# A nanobody against the immunity protein Imm1

The starting design was a 119-residue nanobody (VHH) set against a strand-rich face of Imm1, an immunity protein from Myxococcota. All structures and binding outcomes here came from a model, and none was measured.

Target sequence: MSAISIHGDSWRGIQNDEWQIHMPSWDDVDNAIRRLDAKRYTILTIQGPEEQHLAIGGGAGRYVVYATFDNYQFWNLLGDSADGGMVLLNAGGQEGDYPTVQVVGLQQARSAARSFFVDLKLEPSLQWEKQ

Starting binder: EVQLVESGGGVVQPGGSLRLSCAASGSPFFFLYRAWYRQAPGKQRELVALISIFGSQYSADSVKGRFTISRVNAKDTVYLQMNSLRPEDTALYYCYMKRGIRGEKYEYWGQGTLVTVSS

This is the structural model for those sequences.
Amino acid sequence: MSAISIHGDSWRGIQNDEWQIHMPSWDDVDNAIRRLDAKRYTILTIQGPEEQHLAIGGGAGRYVVYATFDNYQFWNLLGDSADGGMVLLNAGGQEGDYPTVQVVGLQQARSAARSFFVDLKLEPSLQWEKQ
Amino acid sequence: EVQLVESGGGVVQPGGSLRLSCAASGSPFFFLYRAWYRQAPGKQRELVALISIFGSQYSADSVKGRFTISRVNAKDTVYLQMNSLRPEDTALYYCYMKRGIRGEKYEYWGQGTLVTVSS
Repeated sequence: MSAISIHGDSWRGIQNDEWQIHMPSWDDVDNAIRRLDAKRYTILTIQGPEEQHLAIGGGAGRYVVYATFDNYQFWNLLGDSADGGMVLLNAGGQEGDYPTVQVVGLQQARSAARSFFVDLKLEPSLQWEKQ
Repeated sequence: EVQLVESGGGVVQPGGSLRLSCAASGSPFFFLYRAWYRQAPGKQRELVALISIFGSQYSADSVKGRFTISRVNAKDTVYLQMNSLRPEDTALYYCYMKRGIRGEKYEYWGQGTLVTVSS
């Protein structure tokens, strides 16, 4: 029997009060994605039964997403923009510069998470790039 | 337990290049980022360069354009390519990993590798 869990952060200053939900429903996952605000809640990870996981960083309308199935190859979700610029995002409690092409909206992040949650695979209607 | 092992330090002339390596062993995990820090004699430890699990890279202003961090996931190794070295780059260089939100320990440090830039 496969176990899936989700894990996230919750920042108060320099203190991170990590949280998790074992065997979440999709509503649990979706609520956690919607709660991301790039300040207090900055990363959500969906952990599969083995090495597979998908992570969503950022929040408040701007997200970066990766997935891995073997913890060696990582796939970045690509958004719709082809701009060459950079966006500063807080993901996992760490600010970083991200290529604009890797920044996606809420619906893209939710769609990527849904396919990983249900089928443990990359959402085929989205564009992914190997890191 | 995770262990980080640096290599590649040494003595080099101003304007020269070095490549530092940091291999992670123990248990390959999900991590938030890998980084290089340095500490010169009498100074505070400072962030030099960082690469996140999402692929984002950062370099300190003092090394921007000269130092590049890179990562080879299959080997659990990050590199710091240091070009156009200056005497003020002389320091003990540490590799660093911030782990993901699972587990008991968030941060790992290497023992450091010395870089000396002198004529």

Numbering runs sequentially along each chain, without an antibody scheme. In CDR2, the binder's Phe54 sat among largely hydrophobic target residues, with its neighbors Ile53 and Ser56 also in contact. The binder's Tyr33 and Leu50 met target Gln94, its Phe30 met target His53, and its Tyr106 met target Glu18. Framework Arg71 hydrogen-bonded to target Gln131. Each variant was built on, and compared with, the best design so far, called the template.

## CDR3 at the polar edge

The first variant had asparagine in place of Tyr106, which had rested against target Glu18. Set against the template, it was predicted to be an equivalent binder, and it was not kept. Asn106 hydrogen-bonded to Glu18, while the binder's Phe54 lost touch with target Ala91. The polar contact may have roughly made up for the lost packing.

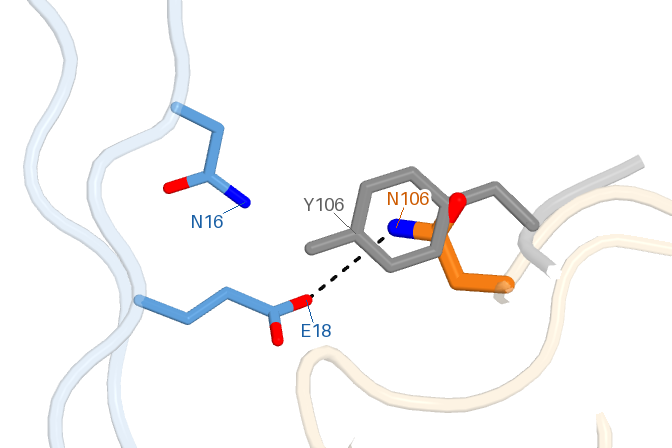
Asparagine in place of binder Tyr106 beside target Asn16 and Glu18, with the old side chain gray, the new one orange and target residues blue. These views use one predicted model apiece and draw its polar contacts as dashes; the discussion ignores those that don't recur across predictions.

Next came histidine in place of Ile101, which had only grazed target Glu18. By the model's reckoning, this variant bound as well as the template, which stayed unchanged. His101 lay against target His7, a contact that apparently added little.

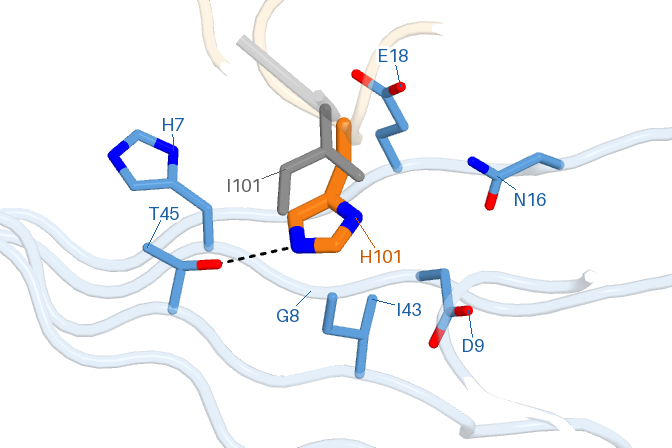
Histidine in place of binder Ile101, with target residues including His7, Glu18 and Thr45.

## Contacts from CDR1 and CDR2

Arginine was put in place of Ser56, a CDR2 residue that had hydrogen-bonded to the backbone of target Asp97 and leaned on target Tyr98. The replacement was predicted to reduce affinity. The model found no reliable placement for the variant. Although a positive charge might seem to suit a nearby aspartate, the long side chain probably lacked room.

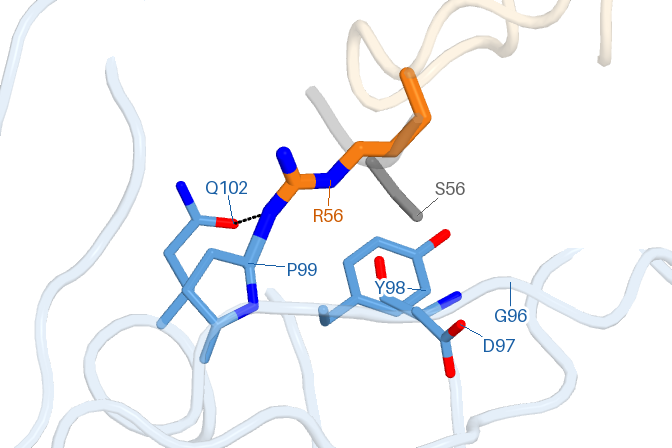
Arginine in place of binder Ser56, with target Asp97, Tyr98 and their neighbors.

Valine in place of Phe29 altered a CDR1 residue that had just brushed target Asn71. This binder was a comparable predicted hit and was set aside. Val29 brushed Asn71 too, and in the binder's framework Lys75 took over from Asn73 in touching target Phe74. The ring seemed to contribute little.

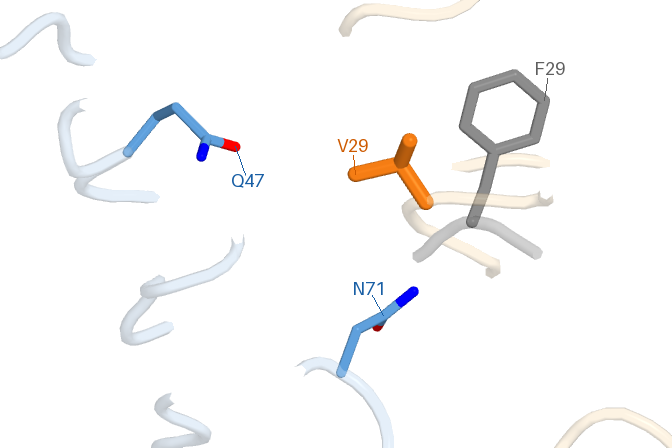
Valine in place of binder Phe29, with target Gln47 and Asn71.

Another variant carried arginine in place of Tyr33, which had packed against target Gln94. Relative to the template, it was a weaker binder in the model. Its position on the target was uncertain. A flexible, charged chain may have been a poor substitute for a flat aromatic ring.

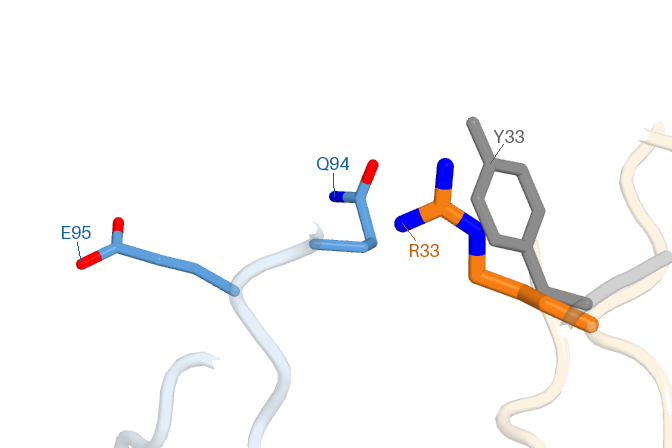
Arginine in place of binder Tyr33, laid onto the earlier design's pose, with target Gln94 and Glu95.

Phenylalanine was tried in place of Ile53, which had touched target Tyr66 and Phe74 and made a backbone hydrogen bond to target Gln131. The model reckoned this variant weaker than the template. No dependable pose emerged. Despite the aromatic surroundings, the larger ring may not have fitted.

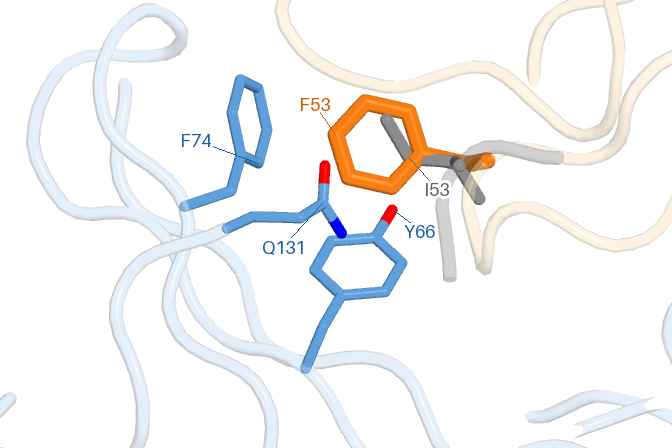
Phenylalanine in place of binder Ile53, with target Tyr66, Phe74 and Gln131.

Proline in place of Phe30 changed the CDR1 residue lying against target His53. The replacement was computed to enhance affinity, and this variant became the template. Pro30 still lay against His53, so the contacts did not explain the gain. Proline restricts the backbone and may have steadied the loop in a useful shape.

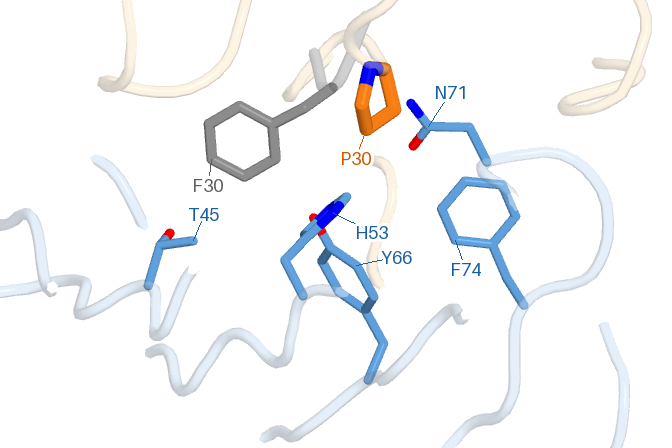
Proline in place of binder Phe30, with target Thr45, His53, Tyr66, Asn71 and Phe74.

With Pro30 carried forward, methionine went in place of Leu50, which had rested on target Gln94. The result was a predicted hit on a par with the template, and leucine stayed. Met50 hardly reached Gln94, suggesting that close packing there mattered little.

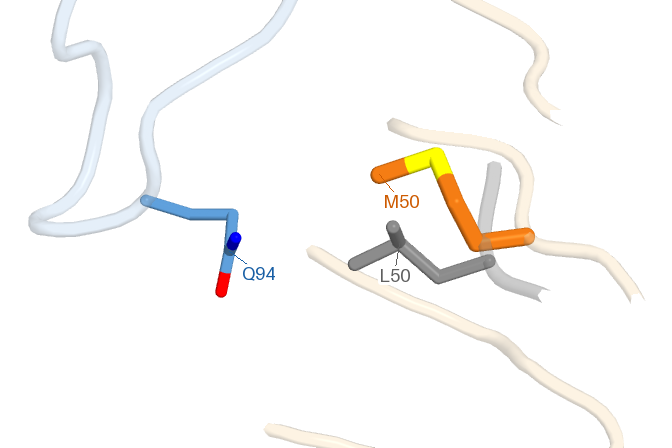
Methionine in place of binder Leu50, with target Gln94.

## Positions across the CDR loops

Tryptophan was put in place of Gly100, a CDR3 residue with no lasting target contact. Against the template, this variant was predicted to be a far weaker binder. The model could not settle on a bound arrangement. The bulky indole may have crowded the interface, or the loop may have needed backbone angles that favor glycine.

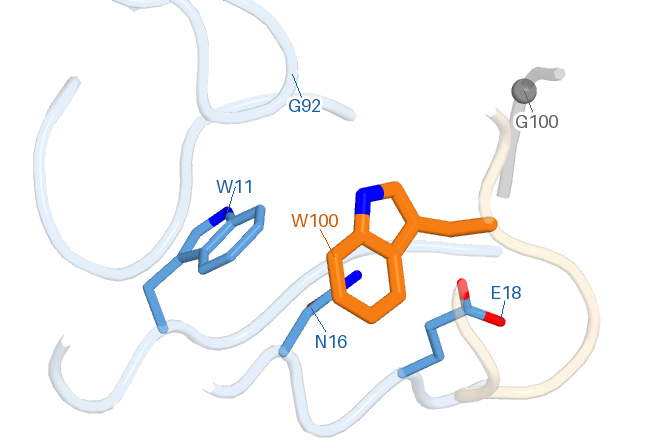
Tryptophan in place of binder Gly100, laid onto the earlier design's pose, with target Trp11, Asn16, Glu18 and Gly92.

Leucine in place of Phe31 changed a CDR1 residue that also had no steady hold on the target. By the model's estimate, the variant bound more weakly than the template. Its placement was unreliable, and direct contacts offered no explanation. The ring may have supported the binder's own loop structure.

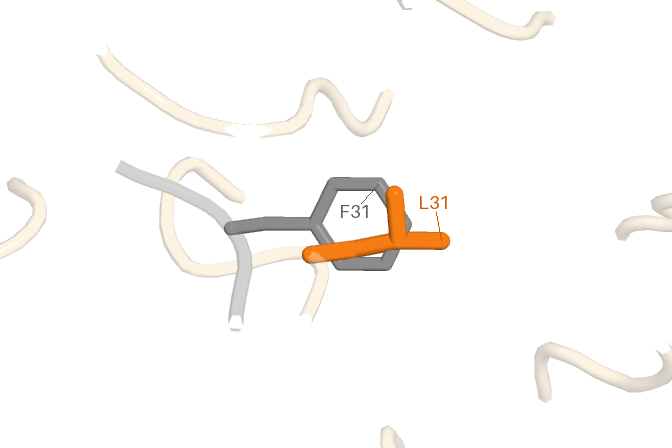
Leucine in place of binder Phe31, with no target residue close enough to be drawn.

Threonine in place of Ser56 returned to the residue beside target Asp97 and Tyr98. The predicted effect was to lower affinity. No trustworthy pose was found. Threonine retains a hydroxyl, so its extra methyl and branched shape were the likely problem, consistent with a cramped site.

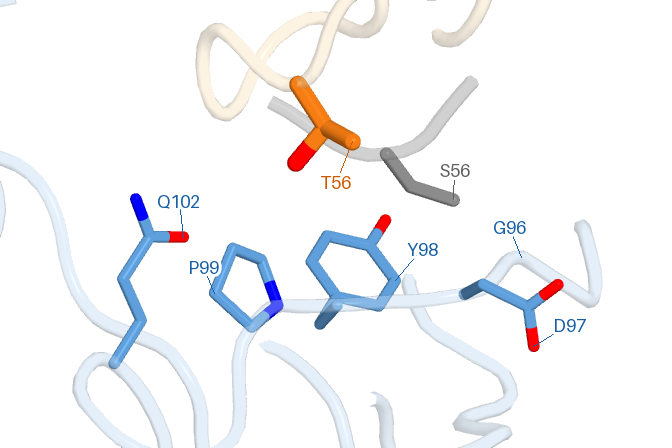
Threonine in place of binder Ser56, with target Asp97, Tyr98 and their neighbors.

Serine was tried in place of Pro28, in CDR1, which had made only glancing contact with target Asn71. This binder was a comparable hit in the model and was not adopted. Ser28 formed a backbone hydrogen bond to Asn71, while the binder's Phe54 lost contact with target Ala91. Any benefit from the new bond appeared small or offset.

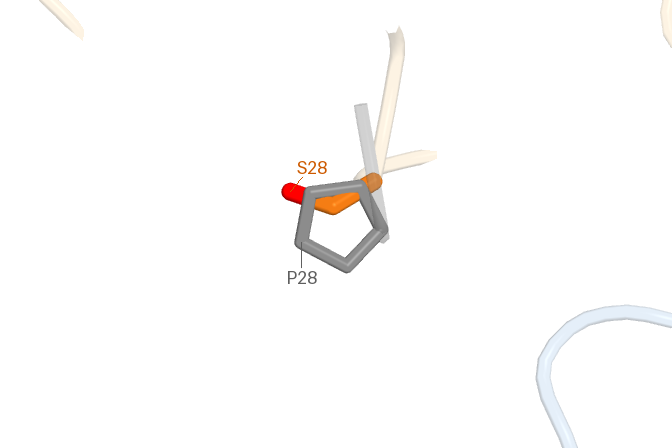
Serine in place of binder Pro28, with no target residue close enough to be drawn.

## The CDR2 tip and neighboring CDR1

Leucine went in place of Phe54, which in the template nestled among target Ile43, Ala55, Ile56, Gly57, Val64, Val65, Tyr66, Ala91 and Tyr98. Compared with the template, the variant was a far weaker predicted binder. The model could not place it with any certainty. Leucine is hydrophobic but smaller and not flat, so it probably left this pocket poorly filled.

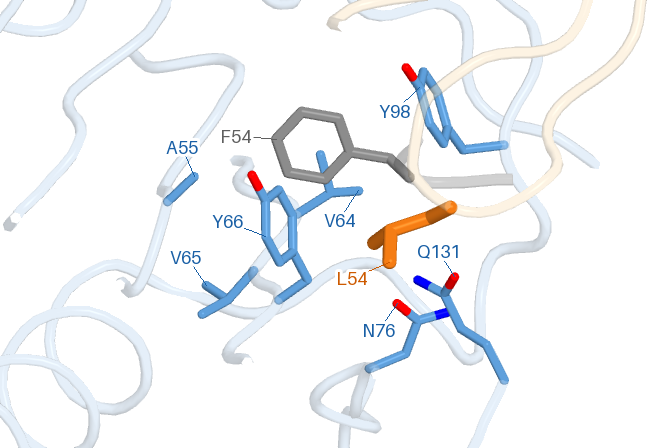
Leucine in place of binder Phe54, laid onto the earlier design's pose, with target residues including Ala55, Val64, Tyr66 and Tyr98.

Glycine in place of Ser56 removed the side chain that had met the backbone of target Asp97 and the side of target Tyr98. By the model's reckoning, this variant was a far stronger binder, and it became the template. Gly56 itself scarcely touched either residue. However, the binder's Gln57 gained a backbone-to-backbone hydrogen bond with Asp97, and its Tyr33 gained a hydrogen bond to the backbone of target Gly92, although its Ile53 left target Phe74. Glycine's small size and backbone freedom probably let the loop settle against the target, which would also fit the losses with arginine and threonine.

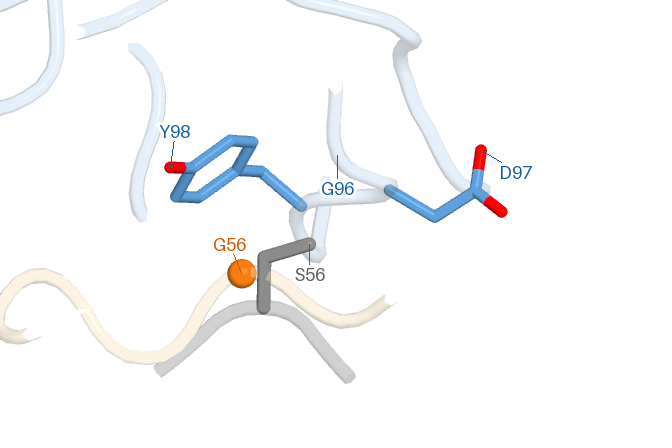
Glycine in place of binder Ser56, with target Gly96, Asp97 and Tyr98.

On the template carrying Pro30 and Gly56, leucine was again put in place of Phe31, which still lacked steady target contact. The replacement was computed to reduce affinity. Leu31 made no lasting contact either, but the binder's Pro30 came away from target Phe74. This suggested that Phe31 helped to position its neighbor.

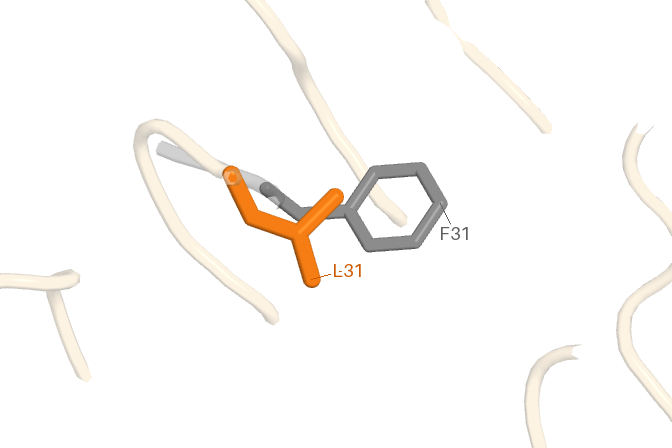
Leucine in place of binder Phe31, with no target residue near enough to be drawn.

Threonine was put in place of Tyr33, which by then hydrogen-bonded to the backbone of target Ala91, Gly92 and Gln94 and packed against the latter two. This binder was a weaker predicted hit than the template. Thr33 only skimmed Gln94, and the hydrogen bonds were gone, though the binder's Ile53 regained target Phe74. Threonine was probably too short to stand in for a ring with a hydroxyl at its tip.

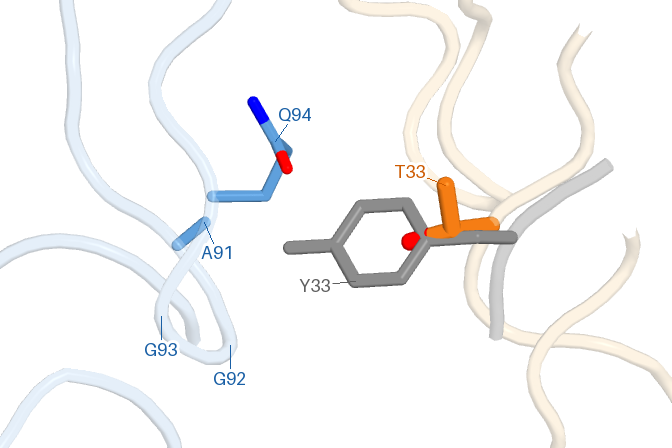
Threonine in place of binder Tyr33, with target Ala91, Gly92, Gly93 and Gln94.

## What Imm1 wants from a binder

The best design carried proline in place of Phe30 and glycine in place of Ser56. It was predicted to bind far more strongly than the starting design, with a confidently modelled interface.

Final binder: EVQLVESGGGVVQPGGSLRLSCAASGSPFPFLYRAWYRQAPGKQRELVALISIFGGQYSADSVKGRFTISRVNAKDTVYLQMNSLRPEDTALYYCYMKRGIRGEKYEYWGQGTLVTVSS

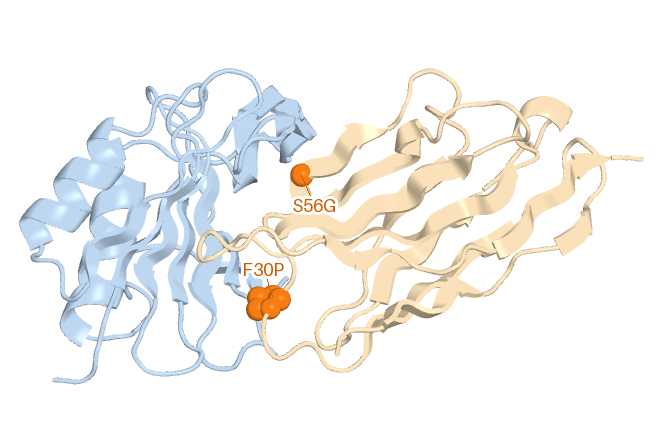
The whole final complex, with the target pale blue, the binder pale orange and the side chains that differ from the start shown as orange spheres.

The predictions favored an interface centered on CDR2. Binder position 54 did best with phenylalanine filling the hydrophobic pocket around target Ala55, Val64 and Tyr66, and position 53 with a compact isoleucine against Tyr66. Position 56 favored glycine, which accompanied backbone pairing between binder Gln57 and target Asp97. In CDR1, the model preferred tyrosine at 33, reaching the target backbone around Gly92, and proline at 30, against target His53, Asn71 and Phe74.

Binder positions 28, 29, 50, 101 and 106 tolerated the replacements tried, but new contacts there brought no clear predicted gain. The predictions argued against added bulk at 53, 56 and 100, and against giving up the aromatic rings at 31, 33 and 54. They favored keeping the binder's Phe31 and Gly100 even though neither steadily touched the target.